Side-chain replacements in a minibinder against a LexA DNA-binding domain protein

The target was a protein from Enterobacteriaceae that contains a LexA repressor DNA-binding domain. The sequence used, which may be one domain of the protein, was: MVNKELTVRQKEVFDLLVKYQSEHGYPPTISELSRLMGVVSPNAAALQLRALQRKEAITIVPGAHRGIKINSQPPQPVTEGK

The starting design was a minibinder of 63 residues: TNSEEALIDYVDDVRTALELGKNNPPSEAELLYKAVVKDYEGDLSEEQLEIGRKIYEDWIANQ

The site spanned two helical stretches of the target and their adjoining loops. Near the amino terminus lay Asn3, Leu6 and Thr7 in a loop, followed by Val8, Arg9 and Gln10 in a helix. Further along the chain, Ser41 preceded a helix that presented polar Asn43, a hydrophobic patch around Leu47, and the basic side chains of Arg50, Arg54 and Lys55. The binder faced this surface with its first and second helices.

All structures and outcomes described here were computed predictions rather than measurements, and real binding may differ. Each trial made one or more replacements in the incumbent, meaning the best design so far, and was ranked against it.

Trial 1 combined D9Y and L20T in the binder's first helix, and the variant ranked worse than the starting design. Binder Asp9 had formed salt bridges with target Arg54 and Lys55. Binder Leu20 had rested against target Asn43, Ala46 and Leu47, with a backbone hydrogen bond to Asn43. The variant could not be placed reliably on the target, so its contacts were unknown. Tyrosine lacks the negative charge and threonine offers less hydrophobic surface than leucine, so either replacement could have been responsible.

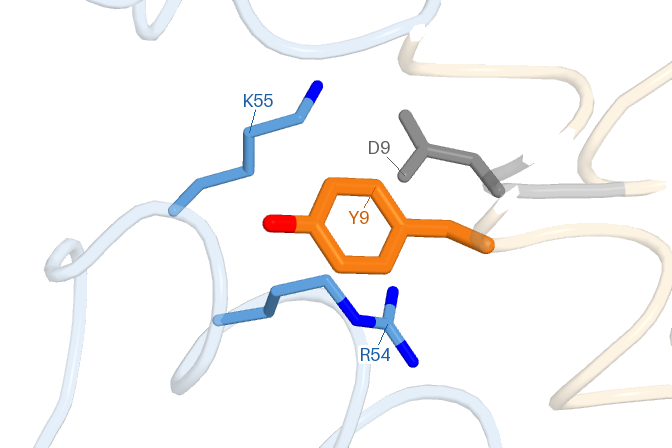
The D9Y replacement, with the old side chain in gray, the new one in orange, and target Arg54 and Lys55 in blue. Dashes in these pictures mark polar contacts in a single prediction; the discussion ignores those that don't recur across predictions.

Trial 2 paired D9L with A17G and was predicted to be severely damaging. The charge facing target Arg54 and Lys55 was again removed, as was the methyl group with which binder Ala17 had touched target Leu47. No dependable binding arrangement emerged. Glycine also tends to destabilize helices, but this trial could not separate the effects of the two replacements.

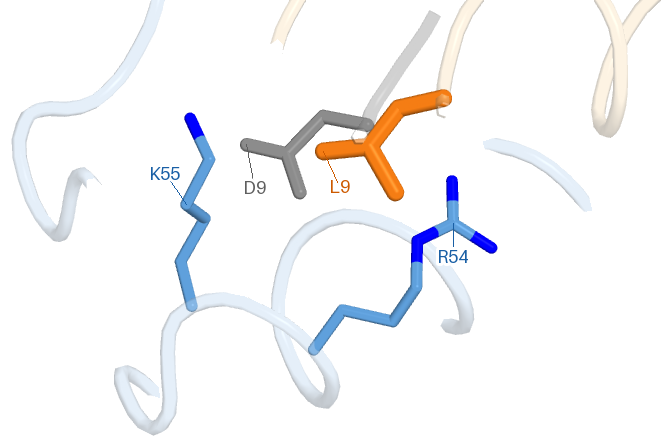
D9L beside target Arg54 and Lys55.

In trial 3, D13Y alone was predicted to be tolerated, ranking about level with the incumbent. Asp13, in the binder's first helix, had formed a salt bridge with target Arg54. The tyrosine instead lay against target Leu47 and Ala51 and hydrogen-bonded to the backbone of Ala51, while binder Leu32 gained contact with Leu47. The new packing appeared to compensate for the lost salt bridge without surpassing it, and the replacement was not kept.

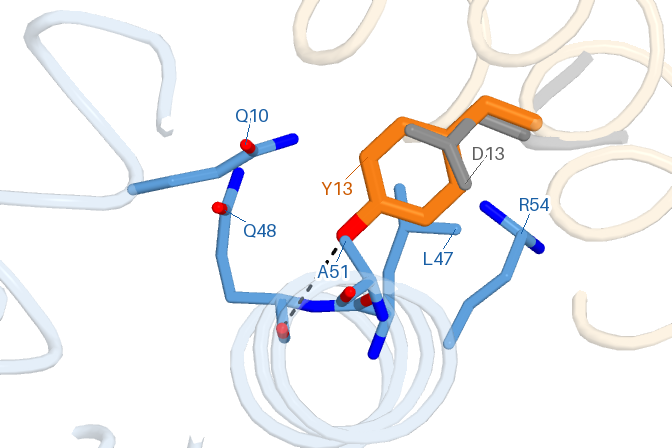
D13Y among target Gln10, Leu47, Gln48, Ala51 and Arg54.

Trial 4 made D13Y together with A17Q, and this pair ranked far worse. The old contacts of binder Asp13 with target Arg54 and of binder Ala17 with target Leu47 gave way to an uncertain interface. Because D13Y alone had been tolerated in the same design, the damage pointed to A17Q, by itself or in combination with the tyrosine. A long, polar glutamine probably fitted poorly where a methyl group had met the hydrophobic patch.

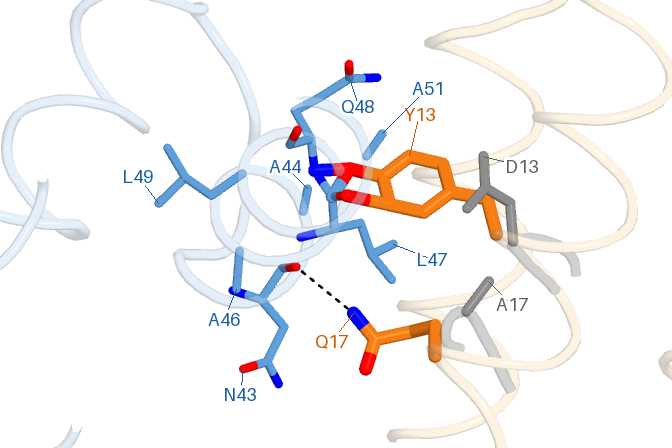
D13Y and A17Q with nearby target residues, including Asn43, Leu47 and Ala51.

Trial 5 introduced D43Y in the binder's second helix and was predicted to be strongly advantageous. Binder Asp43 had only grazed target Thr7, whereas the tyrosine packed against that residue and hydrogen-bonded to the backbone of target Val8. Elsewhere, binder Leu32 gained contact with target Leu47, and binder Asp39 lost its hydrogen bond to the backbone of target Arg9. Tyrosine combines a broad ring with a hydroxyl group at its tip, which plausibly let it engage a surface beyond the reach of aspartate. This variant became the incumbent.

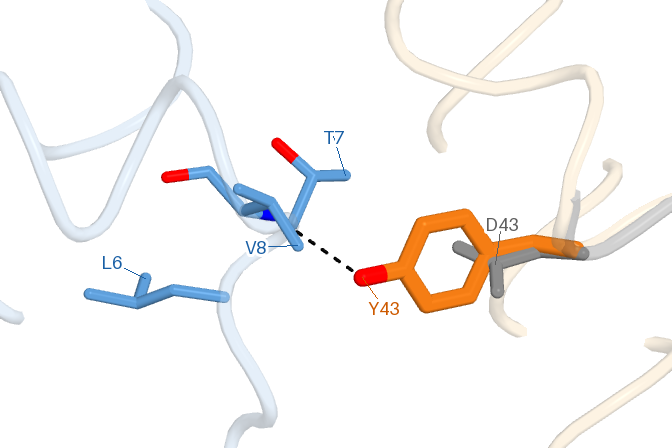
D43Y next to target Leu6, Thr7 and Val8.

Trial 6 added D12K and N23G, and the result ranked better. Asp12, in the binder's first helix, had leaned on target Arg54, and the lysine did likewise despite bringing two positive charges close together. Binder position 23, in a loop, had no lasting contact with the target as either asparagine or glycine. Binder Glu5 gained contact with target Asn3. These contacts did not readily explain the improvement. Glycine may have eased the loop's conformation, but neither replacement was tested alone. Both were carried forward with D43Y in the new incumbent.

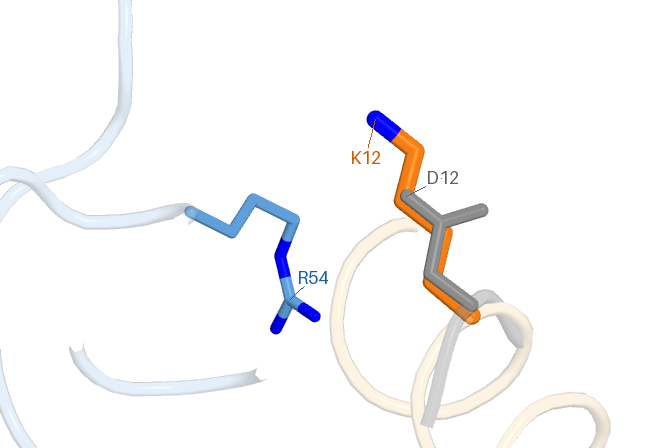
D12K alongside target Arg54.

In trial 7, the combination of D9A and Y43R ranked far worse. In the incumbent, binder Asp9 hydrogen-bonded to target Asn3 in addition to pairing with Arg54 and Lys55, and binder Tyr43 engaged target Thr7 and Val8. The variant had no well-defined position on the target. Alanine could not supply the polar interactions of aspartate, and arginine put a flexible, positive chain in place of an aromatic ring. Either loss, or both, may have mattered.

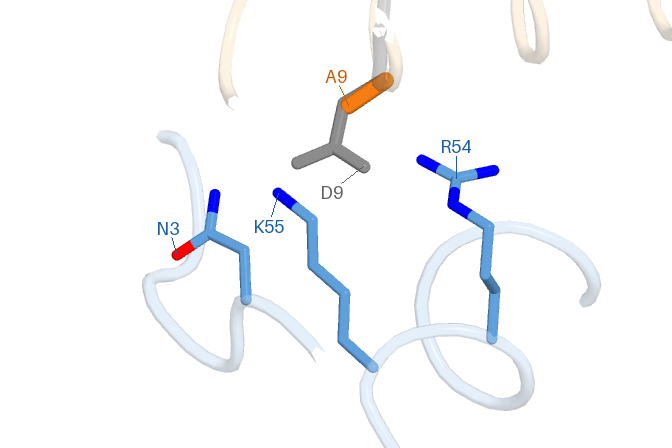
D9A overlaid on the earlier design's pose, with target Asn3, Arg54 and Lys55.

Trial 8 tested D13W, which was predicted to be highly damaging. Binder Asp13 at this stage hydrogen-bonded to target Gln10 and formed a salt bridge with Arg54, and no trustworthy contacts could be assigned to the tryptophan. Since tyrosine had been tolerated here, loss of charge alone was an incomplete explanation. The larger indole ring may not have fitted, or may have been unable to reproduce tyrosine's hydrogen bond, although the two replacements were made in different incumbents.

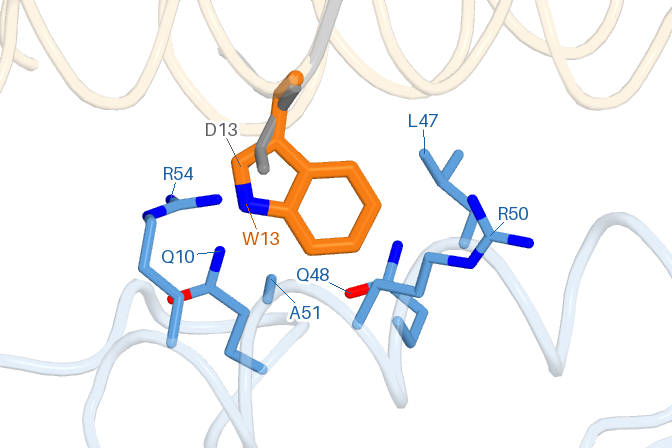
D13W overlaid on the earlier design's pose, near target Gln10, Leu47, Ala51 and Arg54.

With A17F, trial 9 also ranked far worse. Binder Ala17 had sat against target Leu47, and the phenylalanine variant found no convincing fit. A hydrophobic ring might seem a natural partner for leucine, but it needs room. Taken with the glutamine result, this suggested that the helices approached too closely here for a large side chain, whether polar or nonpolar.

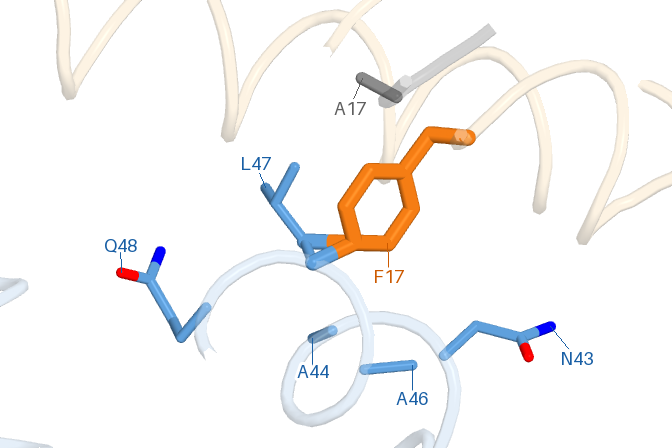
A17F facing target Asn43, Ala44, Ala46, Leu47 and Gln48.

Trial 10 combined D9E with E28K, and the prediction was of severe damage. Binder Glu9 kept the salt bridge to target Arg54 and still touched Lys55, but lost the salt bridge to Lys55, the packing against Arg54 and the hydrogen bond to Asn3. In the second helix, binder Glu28 had hydrogen-bonded to target Ser41 and Asn43, which the lysine scarcely reached. Binder Leu20 also stopped packing against Asn43. The extra length of glutamate may have disturbed the geometry at position 9, while lysine at position 28 could not accept hydrogen bonds as a carboxylate does. Their shares in the outcome remained unresolved.

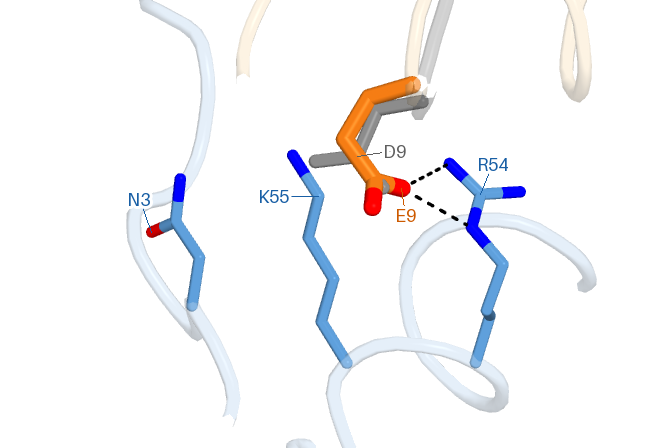
D9E with target Asn3, Arg54 and Lys55.

Trial 11 made the single replacement Y40Q in the binder's second helix and ranked far worse. Binder Tyr40 had packed against target Thr7 and hydrogen-bonded to Gln10, and without it the modelled complex was unreliable. Glutamine can form hydrogen bonds too, so the result suggested that the ring's packing surface, rigidity or reach was important.

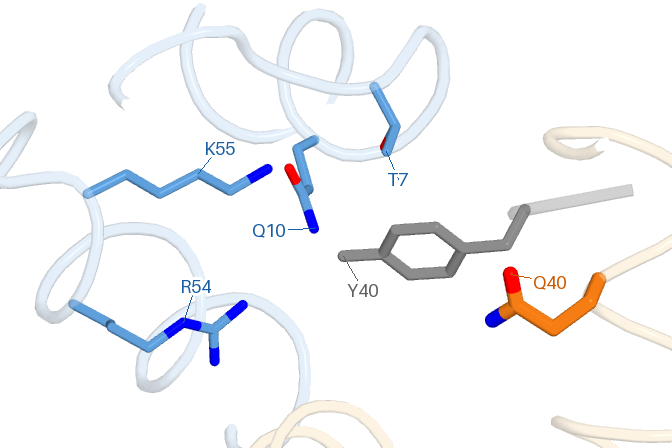
Y40Q overlaid on the earlier design's pose, with target Thr7, Gln10, Arg54 and Lys55.

In trial 12, D39Y accompanied Y40Q, and the pair was predicted to be strongly damaging. Binder Asp39 had lain against target Arg9, next to the contacts of binder Tyr40 with target Thr7 and Gln10. The new interface was again undefined. A tyrosine at the neighboring position evidently did not make up for the one removed, but because Y40Q was so damaging alone, little could be inferred about D39Y itself.

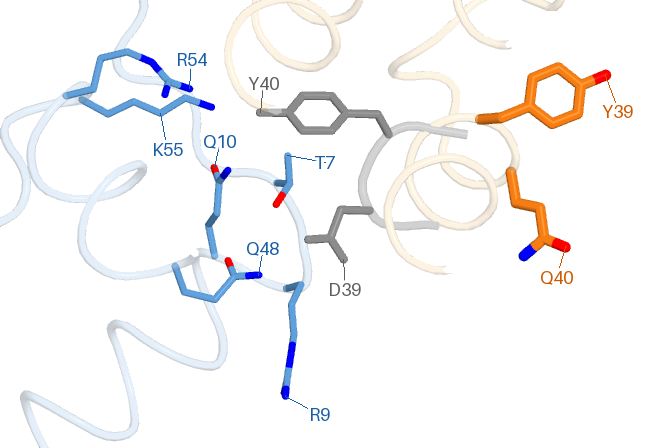
Y40Q and D39Y overlaid on the earlier design's pose, with target residues including Thr7, Arg9 and Gln10.

Trial 13 brought together L20Q and Y43V and ranked far below the incumbent. Binder Leu20 had covered target Asn43, Ala46 and Leu47, while binder Tyr43 had reached target Thr7 and Val8. The variant's placement was too doubtful to show new contacts. Glutamine presumably suited the hydrophobic patch less well than leucine, and valine had neither the length nor the hydroxyl of tyrosine, but the loss could not be assigned to just one of them.

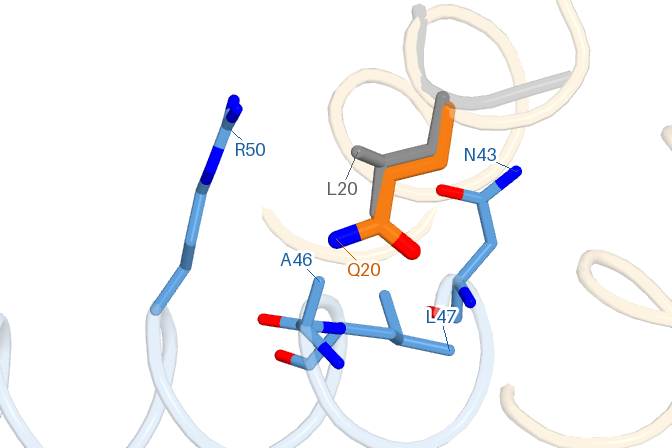
L20Q overlaid on the earlier design's pose, with target Asn43, Ala46, Leu47 and Arg50.

Trial 14 tested A35I, a replacement predicted to be very damaging. Ala35, in the binder's second helix, had made no persistent contact with the target, yet the isoleucine variant lacked a reliable binding arrangement. The contacts did not explain this. One possibility was that a bulkier, beta-branched side chain disturbed the binder's own helix packing.

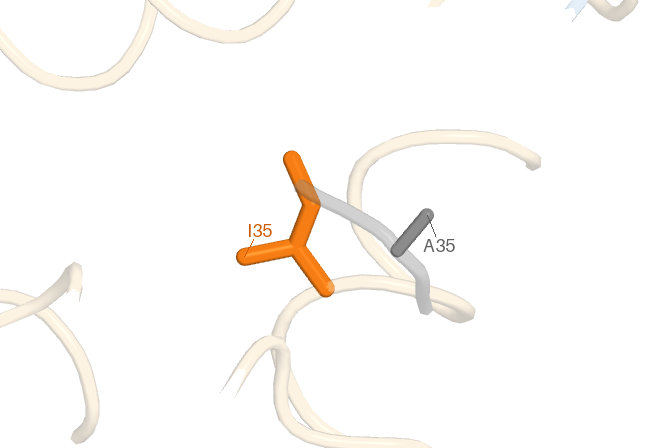
A35I overlaid on the earlier design's pose, with no target residue close enough to be drawn.

In trial 15, D9L on its own ranked far worse. Leucine resembles aspartate in its branched shape, but could form neither the salt bridges to target Arg54 and Lys55 nor a side-chain hydrogen bond to Asn3, and no clear interface was predicted. This trial isolated binder position 9 and supported the inference that its carboxylate mattered.

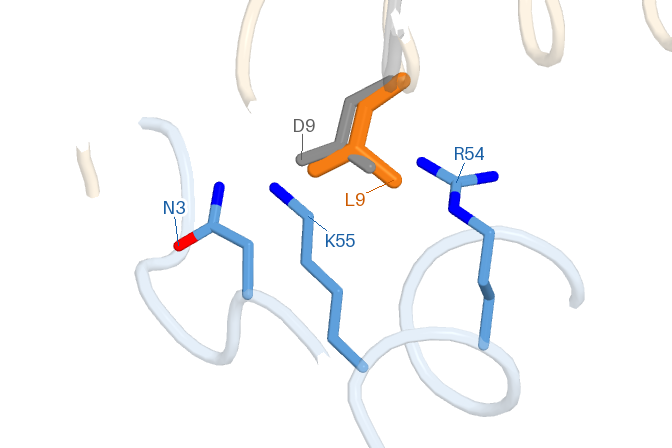
D9L overlaid on the earlier design's pose, beside target Asn3, Arg54 and Lys55.

Trial 16 paired D9T with D39L and was predicted to be severely damaging. Binder Asp9 had engaged target Asn3, Arg54 and Lys55, and binder Asp39 had touched target Arg9, whereas the new side chains could not be located with confidence. Both replacements removed negative charge from beside basic target residues. The change at position 9 might have sufficed, so the role of Asp39 stayed uncertain.

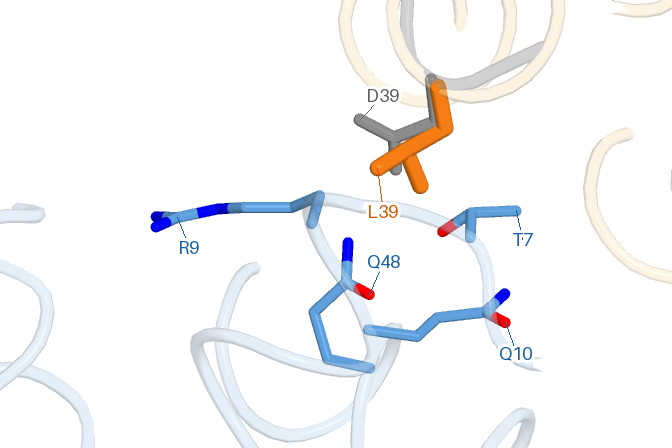
D39L overlaid on the earlier design's pose, with target Thr7, Arg9, Gln10 and Gln48.

The best design overall was the incumbent from trial 6, carrying D12K, N23G and D43Y. It ranked far better than the start, and its interface was predicted with confidence. Its sequence was: TNSEEALIDYVKDVRTALELGKGNPPSEAELLYKAVVKDYEGYLSEEQLEIGRKIYEDWIANQ

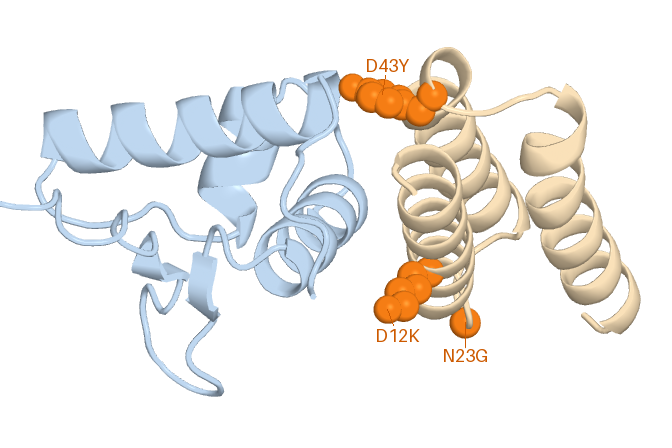
The whole final complex, with the target in pale blue, the binder in pale orange, and the side chains that differ from the start as orange spheres.

Against this target, the predictions favored a binder that matched each part of the site with its own chemistry. The basic patch at target Arg54 and Lys55 was best met by aspartate at binder position 9, with Asp13 nearby and binder Glu19 pairing with target Arg50. The hydrophobic patch around target Leu47 was covered by binder Thr16, Ala17, Leu20, Leu32 and Val36, with a small alanine preferred at position 17. Binder Glu28 supplied hydrogen bonds to target Ser41 and Asn43, although neither it nor Leu20 was tested alone. Along target Thr7, Val8 and Gln10, tyrosines at binder positions 40 and 43 provided both packing and hydrogen bonds. Binder Lys12 and Gly23 were favored as a pair. The changes to avoid, according to the predictions, were removing the charge at position 9, giving up either of those tyrosines, placing tryptophan at position 13, and adding bulk at Ala17 or, as with isoleucine, at Ala35.